# A nanobody against a bacterial VOC domain-containing protein

The starting design was a nanobody that rested all three CDRs, and part of its framework, against a bacterial VOC domain-containing protein. All structures and effects on binding described here were computed, not measured.

Target: MKVIGIDHVQLAMPHGGEYEAREFFVDVLGMEEIRKPAHLAINGGCWFTSGNAHIHCGVEHDFMPAQRAHPALLVDDLPSLVTKLEENGYPFTPGKPLDGYRRGDVSDPFGNRIELMQKV

Starting nanobody: QVQLVESGGALVQPGGSLRLSCAASGFTSPIYTLRWYRQAPGKEREWVAGMPAANGKTSYEDSVKGRFTISRDDARNTVYLQMNSLKPEDTAVYYCNVISKGNYWGQGTQVTVSS

Computed backbone of the complex, before any changes:
Amino acid sequence: MKVIGIDHVQLAMPHGGEYEAREFFVDVLGMEEIRKPAHLAINGGCWFTSGNAHIHCGVEHDFMPAQRAHPALLVDDLPSLVTKLEENGYPFTPGKPLDGYRRGDVSDPFGNRIELMQKV
Amino acid sequence: QVQLVESGGALVQPGGSLRLSCAASGFTSPIYTLRWYRQAPGKEREWVAGMPAANGKTSYEDSVKGRFTISRDDARNTVYLQMNSLKPEDTAVYYCNVISKGNYWGQGTQVTVSS
Repeated sequence: MKVIGIDHVQLAMPHGGEYEAREFFVDVLGMEEIRKPAHLAINGGCWFTSGNAHIHCGVEHDFMPAQRAHPALLVDDLPSLVTKLEENGYPFTPGKPLDGYRRGDVSDPFGNRIELMQKV
Repeated sequence: QVQLVESGGALVQPGGSLRLSCAASGFTSPIYTLRWYRQAPGKEREWVAGMPAANGKTSYEDSVKGRFTISRDDARNTVYLQMNSLKPEDTAVYYCNVISKGNYWGQGTQVTVSS
């Protein structure tokens, strides 16, 4: 028996952060919002998907941004996405070299670390 | 030390306008987002407006959209909430909130909209 994959990654956000999360994950990163089941929607939050990537942004009272813990998202064209991020005011920090990848970090609107990677 | 001090709350008639200020001091880490919340008597605190520091794109809770405007004066380290066309249901204590390496709150300022 073995782990066979990642179903989703949960990120935290402050109460009322859904609009800001959509601006980042949908409008900037190009993901799609999917509807939460109704019994979960009462807690707020929003779910995003793109291909096999699933991000759940959940409301956390006493929210604090994660500086080390982060997802790493695969992207198809990192240089173009970096341009879009910077045009939208999201600074991109190039990562340390990793053979076979371009990569680096961006902060989401709440200060959470997000790694972006392109296989090369 | 980080401090957030709200001011500008007052009693105002329906249809009136008010500008709230939040003076921010003591931040040594990057600020990620600037937000306003409110809490009406007997209700939970609710988000009103937000502005990511990175791009300044403002967002608003549906009931205040078009009436309220969040803004920032970087030179004065001050966050504002301009409130126009005020309604009795806008009566609440209004809180400034800043997310940086920590999650910081002001003490609140009372806004009362009544005839």

Residues are numbered sequentially along each chain, without an antibody numbering scheme. The binder's R35, Y37 and W47 met the target's P14–G16 loop, while T33 and R35 engaged E20 in the following helix. CDR2 lay along the target's Y19, E20, E23 and Y90. The binder's Y32 covered target residues P65, S107, F110 and G111, and CDR3 reached P14, F63 and P65.

## The P14–E20 stretch and the F110 loop

Relative to the starting design, R35L/K101L/G102S made the predicted interaction much weaker. The binder's R35 had packed on the target's P14, hydrogen-bonded to the H15 and G16 backbone and formed a salt bridge with E20, whereas K101 and G102 only grazed the target. Leucine cannot supply those polar bonds, a plausible reason why the mutant had no reliable pose.

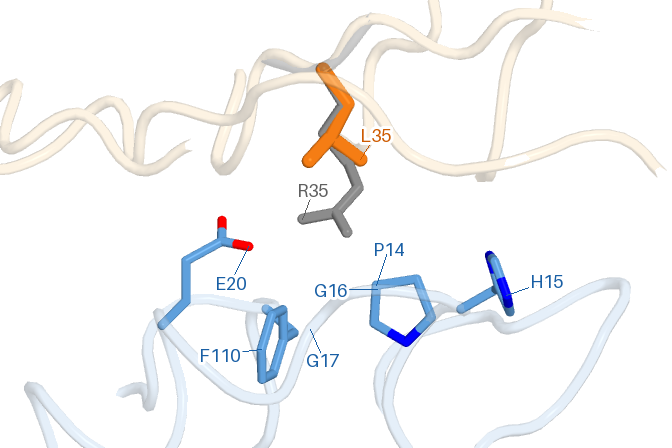
R35L, laid onto the earlier pose near target P14–G17, E20 and F110, with the old side chain gray, the new one orange and the target blue. Throughout, dashed lines are the polar contacts of just the one model drawn; a bond that most other predictions lack is treated as absent in the text.

With Y32T/G50N/P52L, modelled binding dropped sharply, and the mutant could not be placed with confidence. Threonine is too short to replace the binder's Y32 ring across the target's P65, S107, F110 and G111. The other changes added bulk beside target E20 and may also have contributed.

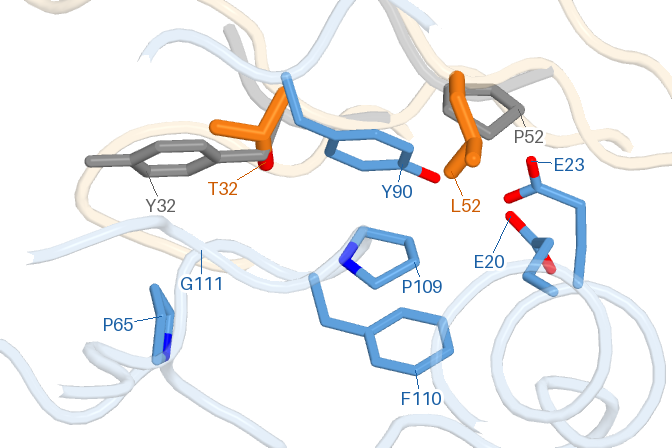
Y32T and P52L, laid onto the earlier pose near target E20, P65, F110 and G111.

Predicted binding with Y32D/G102N worsened greatly, again without a dependable pose. The binder's G102 had scarcely met the target's M64, so suspicion fell mainly on Y32D, which put a small, charged group where a ring had covered a largely nonpolar patch.

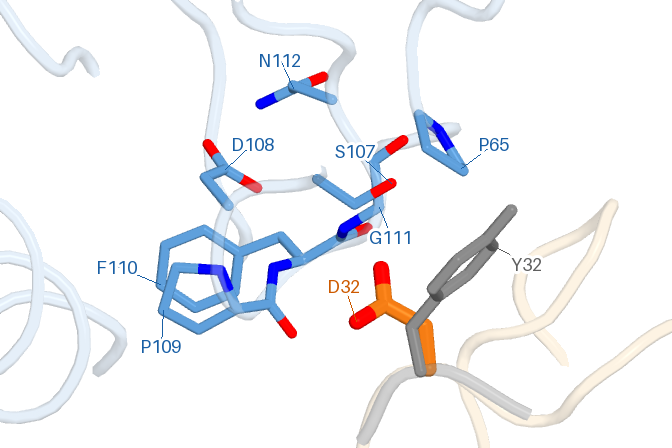
Y32D, laid onto the earlier pose beside target P65 and S107–N112.

## Around Y19, E20 and E23

S59Y/S100Y was expected to bind less well than the running best, still the starting design. The binder's Y59 packed on the target's Y19 as serine had, while Y100 gave up a faint touch on P65. The larger rings found no new partners, but the contacts did not clearly explain the decline.

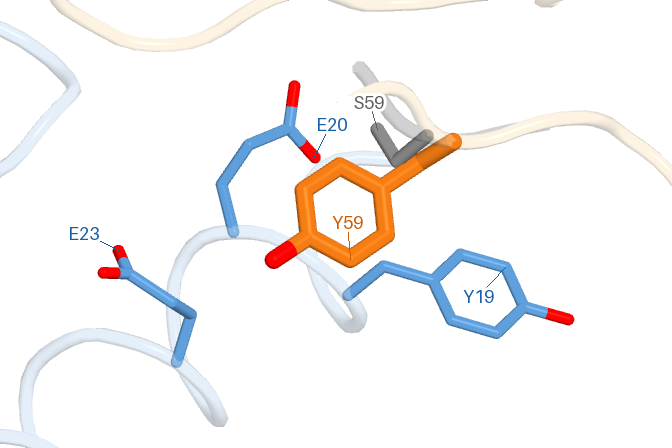
S59Y beside target Y19, E20 and E23.

Relative to the running best, Y32R/S59N/I99V made the computed interaction far weaker, and its geometry was uncertain. Binder position 32 traded a ring for a flexible cation, position 59 changed beside target Y19, and valine shortened the side chain that had rested on P14, F63 and P65. Poorer nonpolar packing was a likely cause.

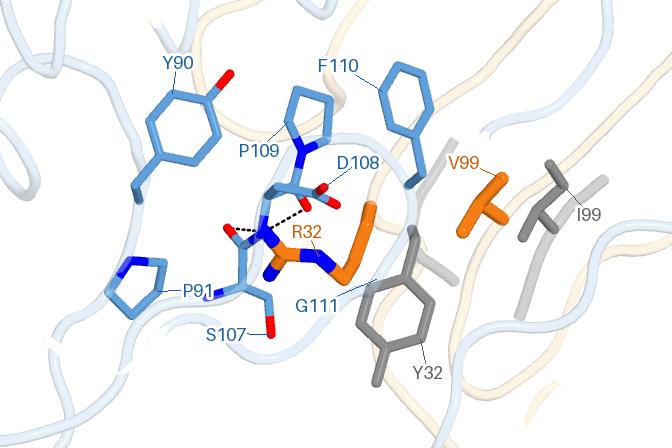
Y32R and I99V, with target Y90, P91 and S107–G111.

When R35Y/A54E/N55D was tried, modelled binding fell steeply and no convincing pose emerged. The mutant removed the binder's positive partner for target E20 and added acids at positions that had met Y90 and E23. Repulsion from this acidic helix could have compounded the loss of arginine.

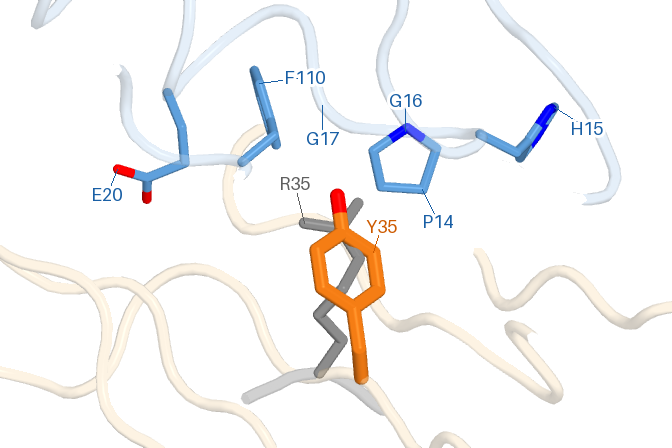
R35Y beside target P14–G17, E20 and F110.

Predicted binding with T33S/N55K improved. The binder's S33 kept threonine's hydrogen bond to target E20. K55 exchanged asparagine's bond to E23 for a backbone-to-backbone bond with N88, and the binder's K57 gained a backbone hydrogen bond to E23. Extra positive charge may have suited the acidic surroundings, although neither change was tested alone. Both were carried forward in the new running best.

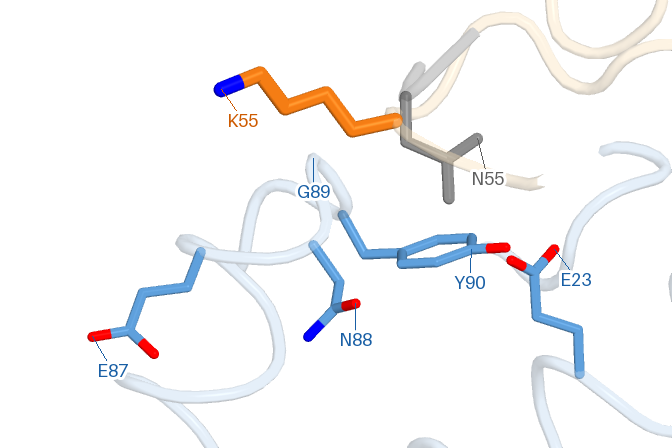
N55K among target E23 and E87–Y90.

G56S/K57N was expected to bind more weakly than this running best. The binder's K57 had packed on target Y19 and bonded to E23; N57 bonded to Y90 instead, and S56 made no lasting contact. The binder's Y32 shifted from S107 toward P65 and Q67, and W47 reached E20, but S33 lost its bond to E20 and R35 its bond to G16. The new contacts apparently did not repay those losses.

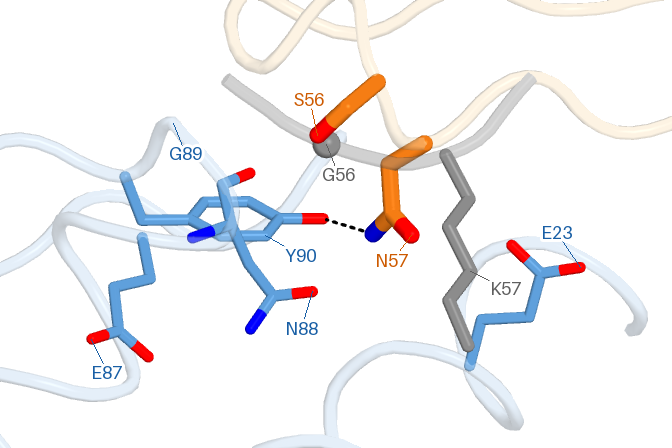
K57N and G56S near target E23 and E87–Y90, with the old binder laid onto the new pose.

## The flanks at F110, Y90 and M64

Relative to the running best, Y32F/P52S/K55N made the predicted interaction much weaker. The binder's F32 stayed on target F110 and G111 but left S107, suggesting a role for the tyrosine hydroxyl. S52 only brushed Y90 and lacked proline's rigidity, while N55 returned from N88 to E23. The binder also lost the backbone bond from K57 to E23 and the packing of I99 on P14.

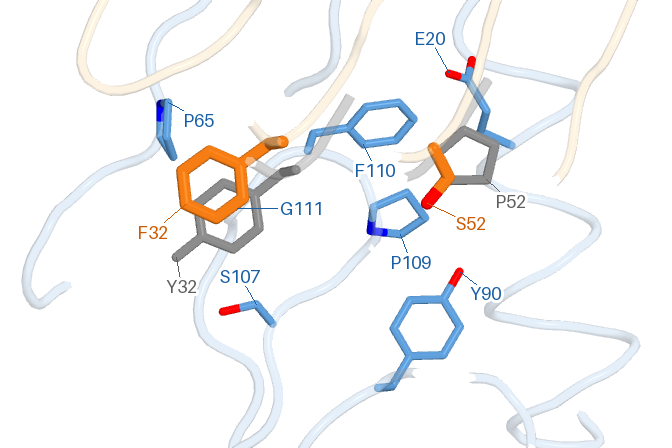
Y32F and P52S, with target E20, Y90, S107 and P109–G111.

With Y32N/S59P/I99L, modelled binding dropped heavily. The binder's N32 retained only target G111, while L99 exchanged P65 for F110. P59, R35 and W47 all made new contact with E20, but R35 lost its bond to G16, W47 its packing on H15 and K57 its backbone bond to E23. Crowding around E20 seemed a poor substitute for the original fit.

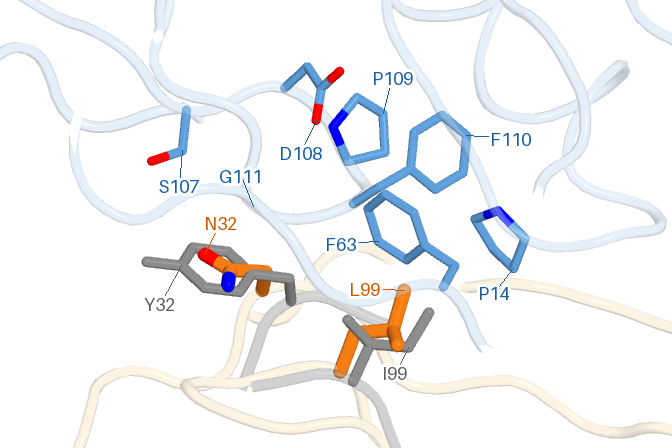
I99L and Y32N, with target P14, F63 and S107–G111.

Predicted binding with S29E/K55N/G102L improved. The binder's L102 packed on target M64, which glycine had hardly reached, pairing two flexible nonpolar side chains. N55 gave up N88 to hydrogen-bond with both E23 and Y90, and position 29 still had no stable contact. The binder's P52 gained P109, while contacts from S33 to E20, A54 to G89 and K57's backbone bond to E23 were lost.

Since K55N had also appeared in a much poorer mutant, its effect could not be judged apart from its companions. The leucine was an attractive but unproven explanation. All three changes entered the running best.

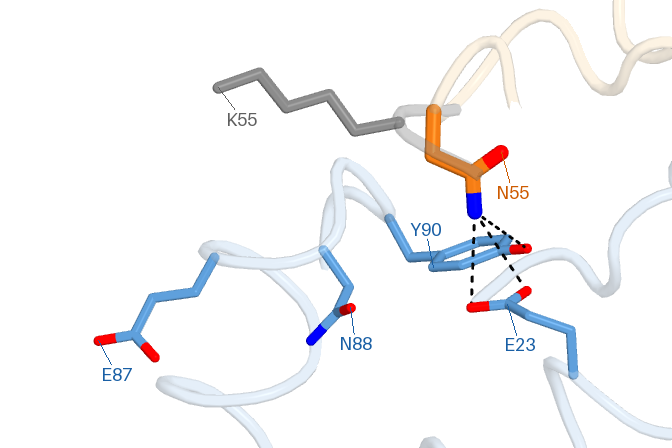
K55N among target E23, E87, N88 and Y90.

Y32M/S59N/K101L was expected to bind far less well than the running best, and had no trustworthy pose. Methionine kept binder position 32 nonpolar but lacked the flat ring that had covered target S107, F110 and G111, so greasiness alone may not have sufficed. The changes beside target Y19 and M64 could also have mattered.

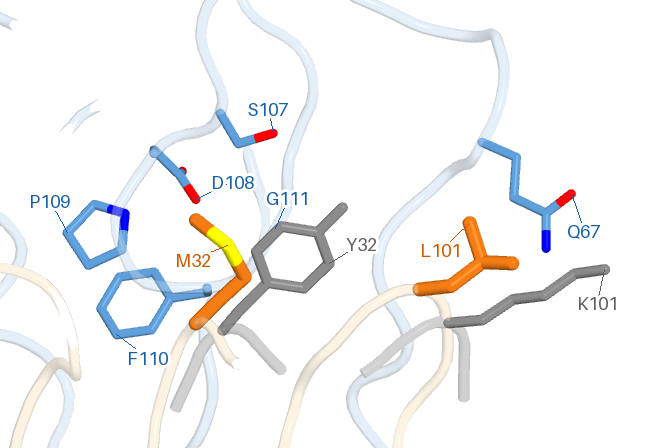
Y32M and K101L, with target Q67 and S107–G111.

## The CDRs along the helix and loops

Relative to the running best, R35N/A54L/N103Y made the computed interaction much weaker, leaving the pose unresolved. Asparagine can donate hydrogen bonds but lacks the reach and charge with which the binder's R35 joined target H15, G16 and E20. The mutant also enlarged the side chain against Y90 and replaced the asparagine bonded to the F63 backbone.

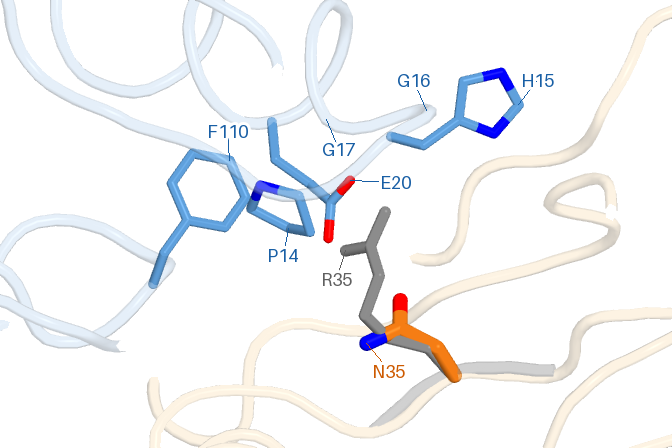
R35N, laid onto the earlier pose near target P14–G17, E20 and F110.

When G50K/S59N was tried, modelled binding fell sharply. The binder's G50 had lain close to target E20, yet lysine made no salt bridge there. It packed on Y19, which N59 now only skimmed, and the nanobody took a different pose. The original arrangement probably had no room for a long side chain at position 50.

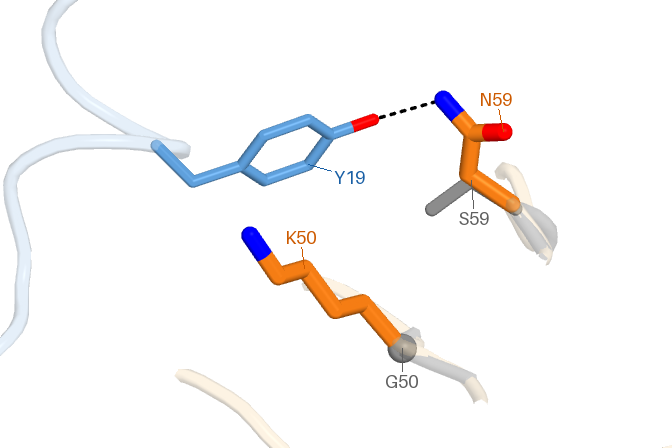
S59N and G50K beside target Y19, with the old binder laid onto the new pose.

Predicted binding with Y32F/P52F/K57R worsened. The binder's R57 preserved lysine's packing and salt bridge with target E23, but F32 lost F110. F52 kept P109 and moved from E20 to Y90, while the binder's A54 and N55 both lost Y90. The new ring may simply have displaced its neighbours.

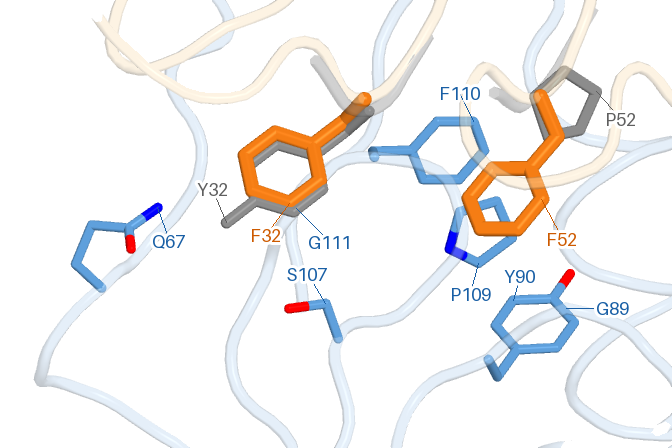
Y32F and P52F, with target Y90, S107 and P109–G111.

S33W/L102M was expected to bind much more weakly than the running best, and could not be positioned reliably. The binder's small S33 had sat lightly against target E20 and P109, where tryptophan probably did not fit. Exchanging leucine for methionine against M64 looked milder, though its effect was not isolated.

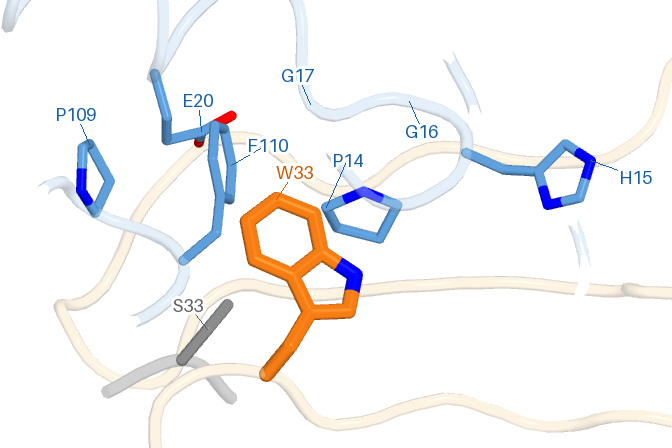
S33W among target P14–G17, E20, P109 and F110.

Relative to the running best, Y32F/S33R/K101E made the predicted interaction far weaker, with no credible pose. Arginine at binder position 33 might have paired with target E20, but like tryptophan it was probably too large. The mutant also removed the Y32 hydroxyl and reversed a charge near target M64 and P65.

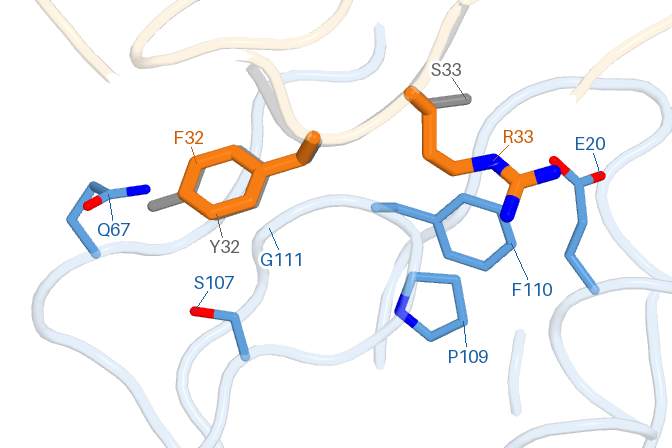
Y32F and S33R, laid onto the earlier pose near target E20, S107 and P109–G111.

## The interface as a whole

The best design overall came from the S29E/K55N/G102L mutant and differed from the start by S29E/T33S/G102L, position 55 having returned to asparagine. Its predicted binding was far better than the start's, and its interface was modelled with confidence.

Final nanobody: QVQLVESGGALVQPGGSLRLSCAASGFTEPIYSLRWYRQAPGKEREWVAGMPAANGKTSYEDSVKGRFTISRDDARNTVYLQMNSLKPEDTAVYYCNVISKLNYWGQGTQVTVSS

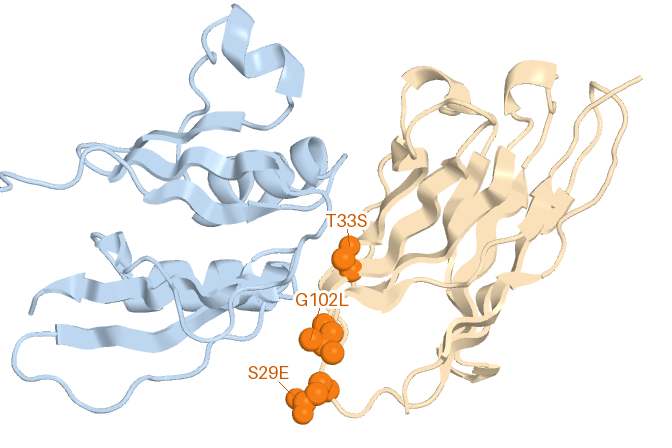
The final complex, with the target pale blue, the binder pale orange and side chains that differ from the start as orange spheres.

The predictions favored a binder with arginine at 35, joining the target's H15–G16 backbone to E20, and tyrosine at 32, covering S107, F110 and G111. Every mutant replacing either fared worse, although always alongside other changes. The binder's Y37 and W47, never varied, also held the H15 loop.

Along the target's helix and Y90, the favored CDR2 offered proline at 52, alanine at 54, a hydrogen-bonding residue at 55, a positive charge at 57 for E23 and serine at 59 against Y19. In CDR3, the predictions favored nonpolar I99 against the target's P14, F63 and P65, nonpolar L102 against M64, and N103 bonded to the F63 backbone. They disfavored mutants with bulk at binder positions 33, 50 or 52, or with added acids facing the target's acidic helix.